Substitutions in an antibody Fv designed against a bacterial ABM domain-containing protein

Target, ABM domain-containing protein: MILRGTTADFRGVELAFFRLKNDVSEAQLLAFSERVDNMFLANQEGLLARFLLRGNAGHYADVTFATTQTRAEEICQLWLSHVAAKAYLTLLDECSVDMSFWTRIG

Starting Fv, numbered sequentially along each chain: VH: QVQLVQSGAEVKKPGSSVKVSCKASGYTFTHHIISWVRQAPGQGLEWIGGINMDSGETNYNAKFQGRVTITVDKSTTTAYMELSSLRSEDTAVYFCARATFIPAGYIIDVWGQGTTVTVSS VL: DIQMTQSPSSLSASVGDRVTITCKASQSVDLLLAWYQQKPGKAPKFLIYAADILASGVPDRFSGSGSGTDFTLTISSLQPEDFATYFCQQYYSYPWTFGQGTKLEIK

This is the structural model for those sequences.
């Protein structure tokens, strides 16, 4: 989990919805997500908060809050540059992935 | 369970136009690109262009610029590719393909069955 | 435009063989490289993205590697259903471009 004291100042959000590949457990997702936090996302300026969420019927959401929408997009562009972040992607059913970027208006 | 179903085979004369449809089903997301890729007999794959289903933005391969128009009808989830001024070298199988965004780009993950277009005099 | 060049153009192999196919980009495409399998009369099938991440349902005998300009697809123990044409594709920039293909034939 990333949670910074300036989280209330967020102006950008990334929403990522997905299912896991067959034979991938939620415990594996959590372990890989922790490595993404510690080894990749902790080093990203302008990332203010991140939450990994469980929904119904094997759905998950990975939600990030950034200083701006552009900054969230830039962090996403760097995802493949780090082994921990790339390894996280191997757990996801790629055909189920739905990603979008938003600007806060309220 | 995502499916792309294309319109049937076409036989066309040189100088005419062809319009191929691609109906998408089995998904509820709008954050995708529908691309068109062709394959001439015994040849490789050639990207023609695509349309972002969310923004309506199009991108075309410069080789086809001026001859191709890609459009979408969001109410029927159907994409269209129209190629004009046809020549014999346009004889190919035309595929529509869905591309989904996953860090750090759009990847083609689903292909339609293909539509054979034959251009002959 | 980024040109993608595959080698070999064709290759004969036996069931159980290890097969390697290469793909070279005319300029860096970073890790934004995908692989597809195509059987005669069929649409391509998505195999690999980001150079080495397997698509769902793809057997683990398939693997990818590489970055920048040089990429490989490896089949560790060839099965009868693997005889097909294989294409690499860069999705780093428009226009998206494919390698010319590698036809894998049974010996």
């Amino acid at each position: 989990m990333i949670l910074r004291g300036t989280t209330a100042d967020f102006r950008g959000v990334e929403l990522a919805f997905f299912r896991l590949k067959n034979d991938v457990s939620e415990a594996q997702l959590l372990a890989f997500s922790e490595r993404v936090d510690n080894m990749f996302l902790a080093n990203q300026e302008g990332l203010l908060a991140r939450f990994l969420l469980r929904g119904n019927a094997g759905h998950y959401a990975d939600v990030t809050f950034a200083t701006t929408q552009t900054r969230a997009e830039e962090i996403c562009q760097l995802w493949l540059s780090h082994v921990a972040a790339k390894a996280y992607l191997t757990l996801l059913d790629e055909c189920s992935v739905d990603m979008s970027f938003w600007t806060r208006i309220g | 369970q995502v499916q792309l179903v294309q319109s049937g085979a076409e036989v066309k004369k040189p100088g005419s136009s062809v319009k191929v449809s691609c109906k998408a089903s089995g998904y509820t997301f709008t954050h995708h690109i529908i691309s068109w890729v062709r394959q001439a007999p015994g040849q490789g794959l050639e990207w023609i262009g695509g349309i972002n289903m969310d923004s309506g933005e199009t991108n075309y391969n410069a080789k086809f610029q001026g001859r191709v128009t890609i459009t979408v009808d969001k109410s029927t989830t159907t994409a269209y590719m129209e190629l004009s001024s046809l020549r014999s070298e346009d004889t190919a199988v035309y595929f529509c393909a869905r591309a989904t965004f996953i860090p750090a780009g759009y990847i083609i993950d689903v292909w339609g069955q293909g539509t054979t277009v034959t251009v002959s005099s | 435009d980024i040109q993608m060049t595959q080698s070999p153009s064709s290759l004969s192999a036996s069931v159980g063989d290890r097969v390697t196919i290469t793909c070279k980009a005319s300029q860096s495409v970073d890790l934004l490289l995908a692989w597809y399998q195509q059987k005669p009369g069929k649409a391509p099938k998505f195999l690999i993205y980001a150079a080495d991440i397997l698509a769902s349902g793809v057997p683990d005998r398939f693997s990818g590697s590489g970055s920048g300009t040089d990429f490989t697809l490896t089949i560790s123990s060839l099965q009868p259903e693997d005889f097909a044409t294989y294409f690499c594709q860069q999705y780093y920039s428009y226009p998206w471009t494919f390698g010319q293909g590698t036809k894998l034939e049974i010996k």

Nothing was measured in the laboratory; all structures and effects on binding were computed predictions.

(1) The first variant carried light-chain Ala55Met, at an alanine that only grazed target Lys21 and Glu94. It was predicted to bind much more weakly than the starting design. No reliable complex was obtained, so the cause is uncertain, but there may have been too little room for methionine.

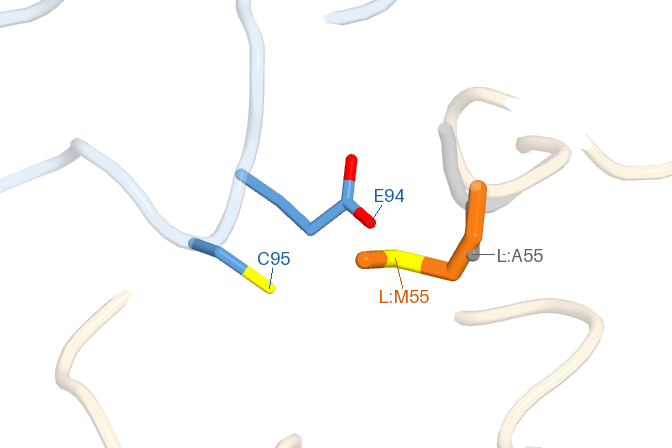
Light-chain Ala55Met overlaid on the earlier pose near target Glu94 and Cys95, with the old side chain gray, the new one orange and target residues blue. In every panel, a dashed line is a polar contact in that particular model; the text goes by what most predictions agree on, which may be fewer bonds.

(2) Heavy-chain Phe29Asn, Arg98Phe and Ala104Leu were made together. Phe29 had no consistent target contact, Arg98 hydrogen-bonded to the backbone of target Cys95, and Ala104 rested against target Gln77. Predicted binding was far weaker than for the starting design. The variant could not be placed on the target with confidence, leaving the responsible substitution unknown.

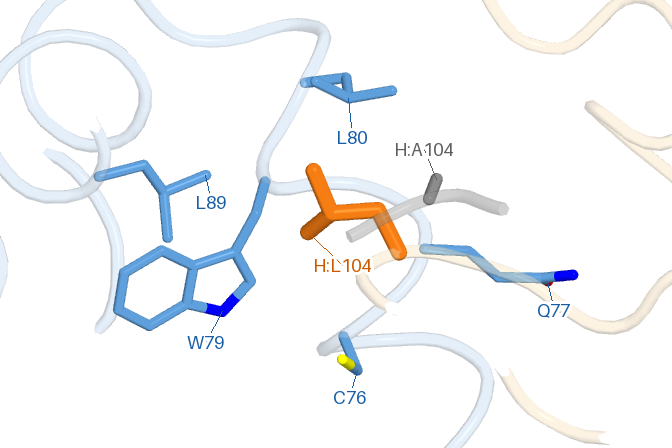
Heavy-chain Ala104Leu with target Cys76, Gln77, Trp79, Leu80 and Leu89.

(3) Heavy-chain Phe29Leu in CDR-H1 and Met53Tyr in CDR-H2 replaced two residues without persistent target contacts. The pair was predicted to improve binding and was carried forward. Neither new residue engaged the target, although heavy-chain Thr100 exchanged its hydrogen bond to the target Val97 backbone for packing against that residue. The contacts did not explain the gain; an indirect effect on loop shape is possible.

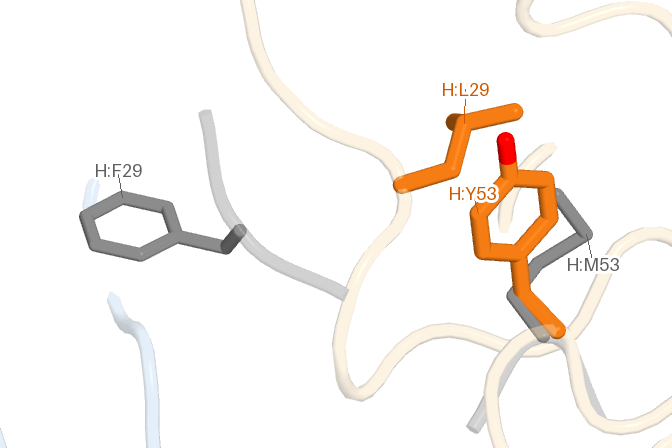
Heavy-chain Phe29Leu and Met53Tyr, with the old binder overlaid on the new pose and no target residue close enough to draw.

(4) Light-chain Leu31Asp and Leu54Lys altered a side chain lying against target Leu80 and a residue whose backbone hydrogen-bonded to target Lys21, respectively. Compared with the best design so far, predicted binding was much weaker. Lys54 kept the backbone bond, while Asp31 left Leu80 and formed a salt bridge with target Lys86. The ion pair may have been a poor exchange for hydrophobic packing, though Lys54 could also have contributed.

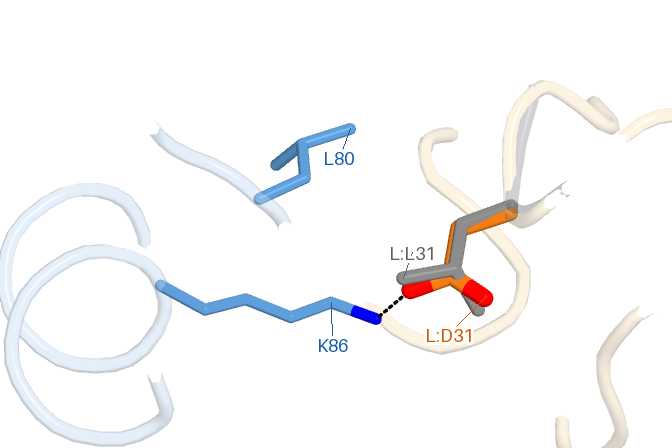
Light-chain Leu31Asp with target Leu80 and Lys86.

(5) Heavy-chain Thr100Val, Phe101Leu and Asp109Pro were combined in CDR-H3. Thr100 had touched target Val97, Phe101 had touched target Cys76, Met99 and Phe101, and Asp109 had touched target Cys95. The variant was predicted to bind more tightly and became the best design so far. The new residues packed against Val97, Met99 and Cys95, respectively. Heavy-chain His31 added packing with target Asp98, and heavy-chain Ile107 replaced Ile102 against target Glu94. Less polar side chains at 100 and 109 may have suited their nonpolar partners, and proline may have steadied the loop, but the contributions were not separated.

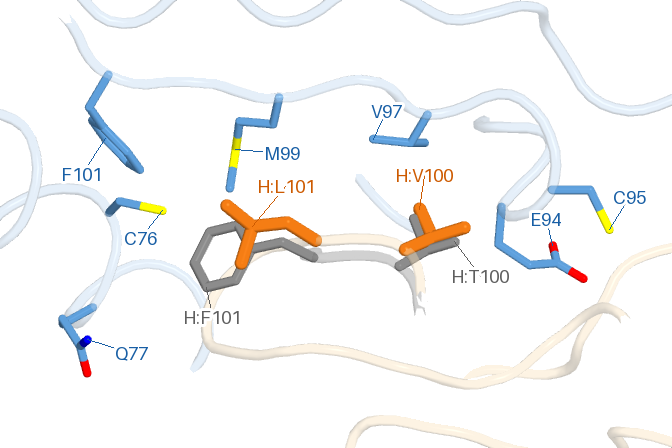
Heavy-chain Phe101Leu and Thr100Val with target Cys76, Cys95, Val97, Met99 and Phe101.

(6) Heavy-chain Pro109Arg replaced the newly adopted proline beside target Cys95. This substitution alone was predicted to impair binding severely. Arg109 contacted target Glu94 and Cys95, but heavy-chain Arg98 lost its hydrogen bond to Cys95, and heavy-chain His31 lost its contacts with target Asp98. A long, positively charged side chain probably displaced its neighbors.

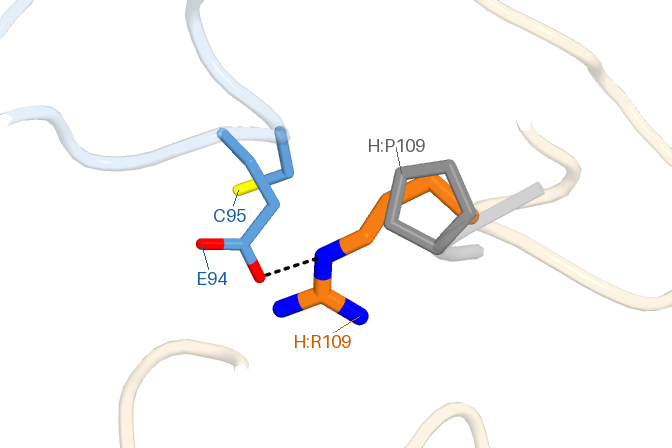
Heavy-chain Pro109Arg with target Glu94 and Cys95.

(7) Heavy-chain Val100Phe was joined by light-chain Leu31Val and Ile53Leu. Val100 had contacted target Val97, Leu31 target Leu80, and Ile53 target Lys86, Leu89 and Thr90. Predicted binding was far weaker. Phe100 moved to target Cys95, Val31 kept Leu80, and Leu53 retained only Lys86. Hydrogen bonds from heavy-chain Arg98 to Cys95 and from the light-chain Ala50 backbone to Lys86 disappeared. Aromatic bulk and altered branching may each have disturbed the fit, even though all three positions remained hydrophobic.

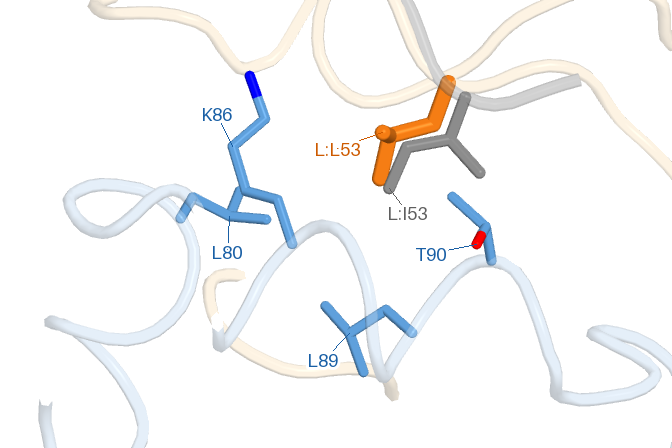
Light-chain Ile53Leu with target Leu80, Lys86, Leu89 and Thr90.

(8) Heavy-chain Val100Lys changed only the valine against target Val97. The variant was predicted to bind much more weakly than the best design so far. Lys100 packed against target Cys95 and Val97 and hydrogen-bonded to the Val97 backbone, so lost contacts were not the explanation. A plausible cost was burying a positive charge without a salt-bridge partner.

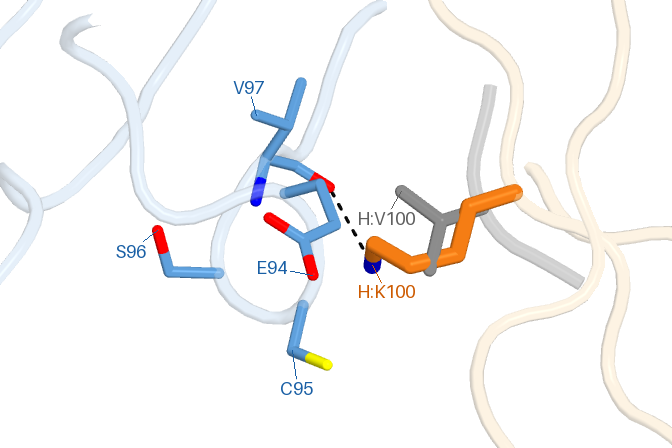
Heavy-chain Val100Lys with target Glu94, Cys95, Ser96 and Val97.

(9) Heavy-chain His31Gln and Ile107Lys were combined with light-chain Asp52Asn. His31 had hydrogen-bonded to target Asp98 and packed against it and Ser100, Ile107 had touched target Glu94, and Asp52 had formed a salt bridge with target Lys86. Together they were predicted to impair binding greatly. No dependable binding geometry emerged. Removing the negative charge opposite Lys86 was one possible cause among the three changes.

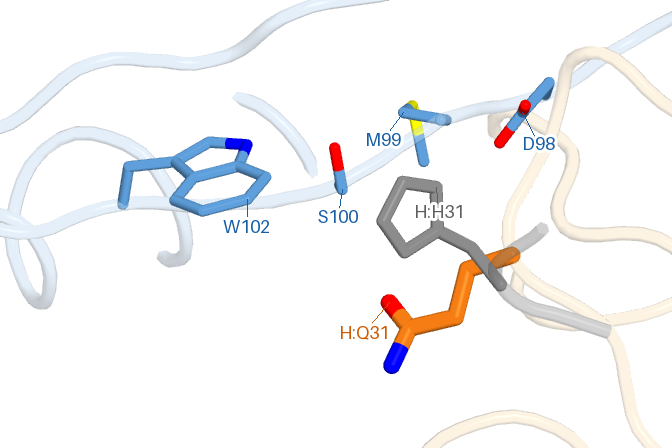
Heavy-chain His31Gln overlaid on the earlier pose, with target Asp98, Met99, Ser100 and Trp102.

(10) Heavy-chain Arg98Trp, Val100Tyr and Pro103His placed aromatic rings in CDR-H3. Arg98 had bonded to the target Cys95 backbone, Val100 had touched target Val97, and Pro103 had nestled among target Cys76, Trp79, Leu89 and Met99. Much weaker binding was predicted. Trp98 had no lasting target contact, Tyr100 shifted to Cys95, and His103 kept the proline's partners while adding target Leu80. The rings may have crowded the loop, or histidine may have been too polar for this hydrophobic patch.

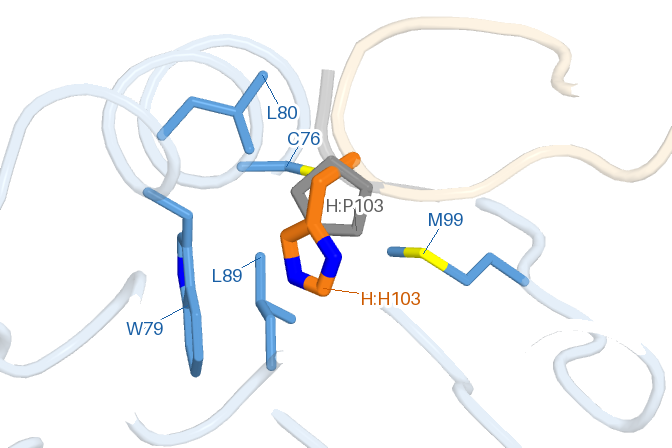
Heavy-chain Pro103His with target Cys76, Trp79, Leu80, Leu89 and Met99.

(11) Heavy-chain Val100Gln put a neutral amide in place of the valine touching target Val97. Predicted binding was essentially unchanged, and valine was retained. Gln100 hydrogen-bonded to the backbones of target Glu94, Cys95 and Val97 and packed against Cys95. These bonds probably offset the cost of burying a polar group. The contrast with lysine suggested that charge mattered more here than polarity.

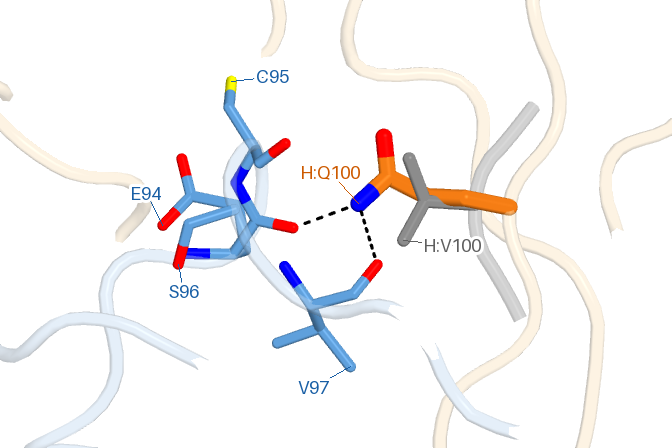
Heavy-chain Val100Gln with target Glu94, Cys95, Ser96 and Val97.

(12) Heavy-chain Ala104Val and Pro109Thr changed residues lying against target Gln77 and Cys95, respectively. This variant was predicted to bind more weakly. Val104 kept Gln77 and also reached target Leu80, but Thr109 only brushed target Glu94 and Cys95. Heavy-chain Val100 lost target Val97, and heavy-chain Ile107 lost Glu94. The pattern suggested a loosened loop without proline, although an effect of Val104 was not excluded.

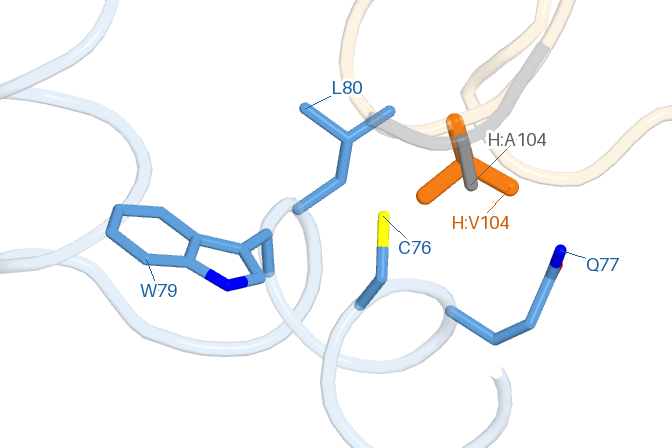
Heavy-chain Ala104Val with target Cys76, Gln77, Trp79 and Leu80.

(13) Heavy-chain Leu29His, Arg98Phe and Ile102Trp were introduced together. Leu29 had no regular target partner, Arg98 bonded to the target Cys95 backbone, and Ile102 touched target Val97. Predicted binding was weaker. His29 hydrogen-bonded to the Cys95 and Val97 backbones, and Trp102 spread across target Leu89, Leu92, Glu94 and Val97, but Phe98 scarcely reached Cys95. Heavy-chain Pro103 lost target Met99, light-chain Ile53 lost Leu89, and light-chain Ala50 lost its bond to target Lys86. Tryptophan may have gained its contacts at its neighbors' expense, though it was not tested alone.

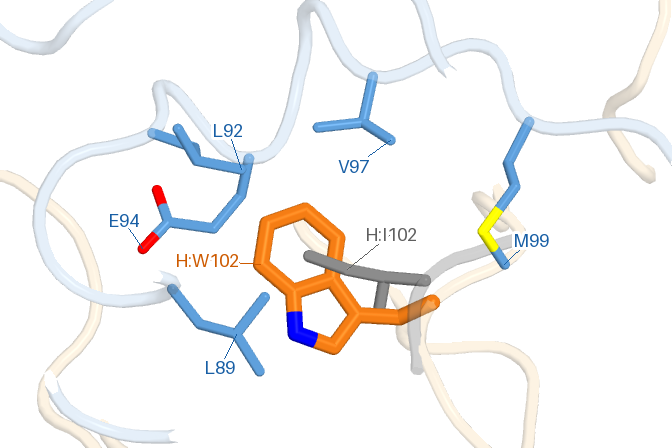
Heavy-chain Ile102Trp with target Leu89, Leu92, Glu94, Val97 and Met99.

(14) Heavy-chain Thr30Asn, Arg98Val and Val100Leu replaced a threonine grazing target Asp98, the arginine bonded to target Cys95 and the valine against target Val97. Binding was predicted to stay about the same, and the substitutions were not adopted. Asn30 hydrogen-bonded to Asp98, Val98 made no sustained contact, and Leu100 packed against Cys95. Heavy-chain His31 gained a bond to the target Met99 backbone. The arginine's bond thus appeared dispensable in this setting, perhaps because CDR-H1 compensated.

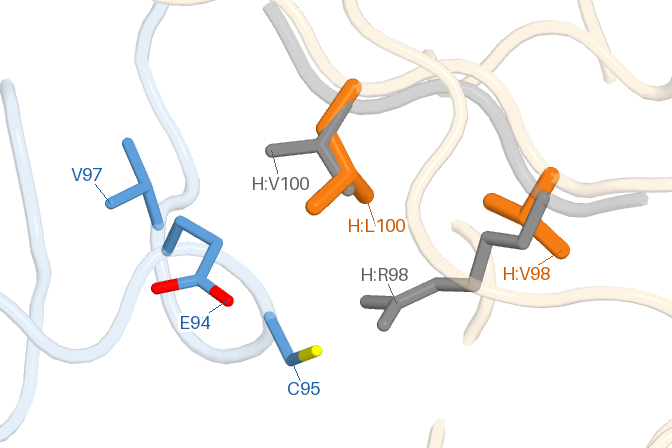
Heavy-chain Val100Leu and Arg98Val with target Glu94, Cys95 and Val97.

(15) Heavy-chain Thr30Arg and Leu101Val changed the threonine at the edge of target Asp98 and the leucine against target Met99. The pair was predicted to impair binding. Arg30 formed a salt bridge with Asp98 and Val101 still touched Met99, while light-chain Ile53 lost target Leu89. The shorter valine may have filled its site less well, and a peripheral salt bridge may have offered little in return; the two effects were not separated.

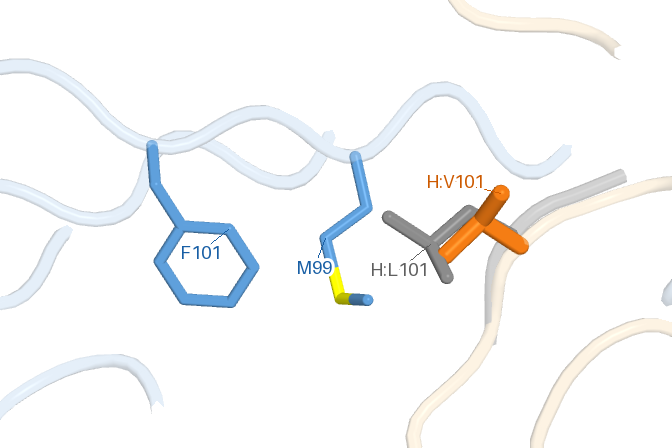
Heavy-chain Leu101Val with target Met99 and Phe101.

(16) Light-chain Leu32Ile and Ser56Pro were paired. Leu32 had made marginal contact with target Leu80, whereas Ser56 had touched target Lys21 and hydrogen-bonded to target Glu94 through both backbone and side chain. Predicted binding was far weaker than for the best design so far. The complex was too uncertain to assign contacts. Proline lacks both a hydroxyl and a backbone NH, so loss of the Glu94 bonds was a likely cause, though Ile32 may have played a part.

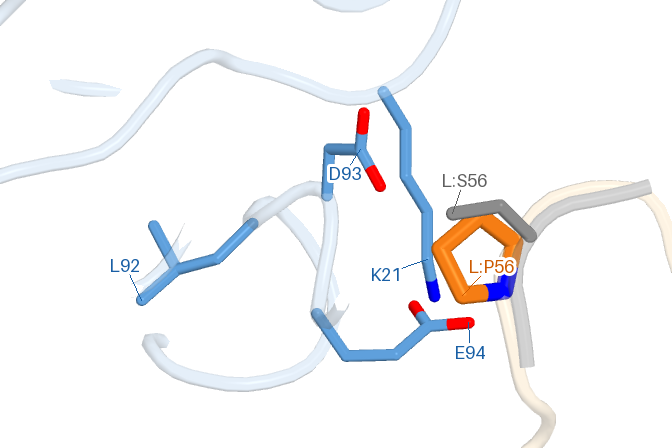
Light-chain Ser56Pro overlaid on the earlier pose, with target Lys21, Leu92, Asp93 and Glu94.

(17) Heavy-chain Ile102Met replaced the branched residue against target Val97 with an unbranched one. The variant was predicted to bind more tightly and was kept. Met102 still contacted Val97. In the heavy chain, Ala104 moved from target Gln77 to Leu80, Pro109 added target Glu94, and Pro103 lost target Met99. The flexible methionine probably let the loop settle more comfortably while preserving hydrophobic contact.

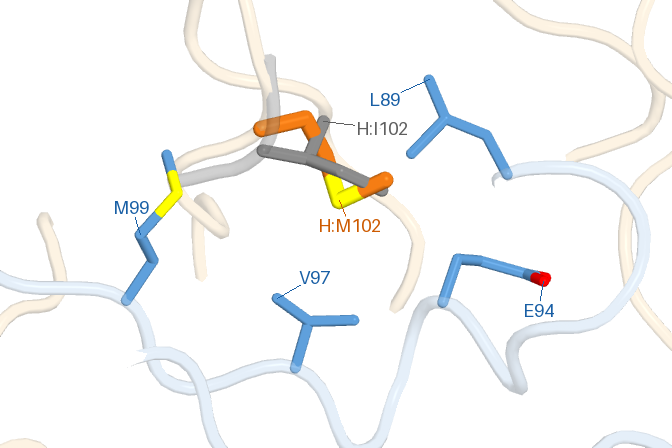
Heavy-chain Ile102Met with target Leu89, Glu94, Val97 and Met99.

Variant 17 was the best overall, carrying heavy-chain Phe29Leu, Met53Tyr, Thr100Val, Phe101Leu, Ile102Met and Asp109Pro with an unchanged light chain. It was predicted to bind much more tightly than the starting design, with a confidently modelled interface.

Final Fv: VH: QVQLVQSGAEVKKPGSSVKVSCKASGYTLTHHIISWVRQAPGQGLEWIGGINYDSGETNYNAKFQGRVTITVDKSTTTAYMELSSLRSEDTAVYFCARAVLMPAGYIIPVWGQGTTVTVSS VL: DIQMTQSPSSLSASVGDRVTITCKASQSVDLLLAWYQQKPGKAPKFLIYAADILASGVPDRFSGSGSGTDFTLTISSLQPEDFATYFCQQYYSYPWTFGQGTKLEIK

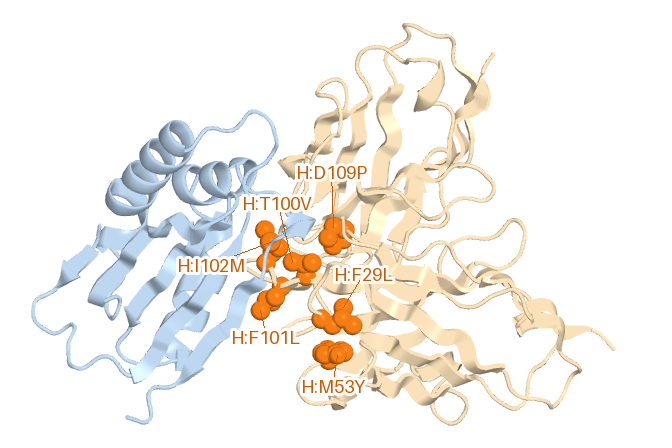
The whole final complex, with the target pale blue, the binder pale orange and side chains differing from the start as orange spheres.

The predictions favored a largely nonpolar CDR-H3 of modest bulk. Heavy-chain Val100 and Met102 covered target Val97, Leu101 met target Met99 and Phe101, Pro103 sat among target Cys76, Trp79 and Leu89, Ala104 touched target Leu80, and Pro109 lay against target Glu94 and Cys95. Glutamine was an acceptable alternative at position 100. Around this core, heavy-chain His31 hydrogen-bonded to target Asp98, and heavy-chain His32 and Arg98 to the target backbone, although Arg98 was replaceable in one combination.

In the light chain, the predictions favored keeping hydrophobic Leu31 against target Leu80, Ile53 against target Lys86, Leu89 and Thr90, acidic Asp52 opposite target Lys86, a small residue at 55, and Ser56 bonded to target Asp93 and Glu94. Single substitutions argued most clearly against positive charge at heavy-chain 100 or 109 and methionine at light-chain 55. Combined substitutions also cautioned against aromatic rings at heavy-chain 98, 100, 102 and 103 and proline at light-chain 56. Added salt bridges or contacts did not by themselves ensure stronger predicted binding.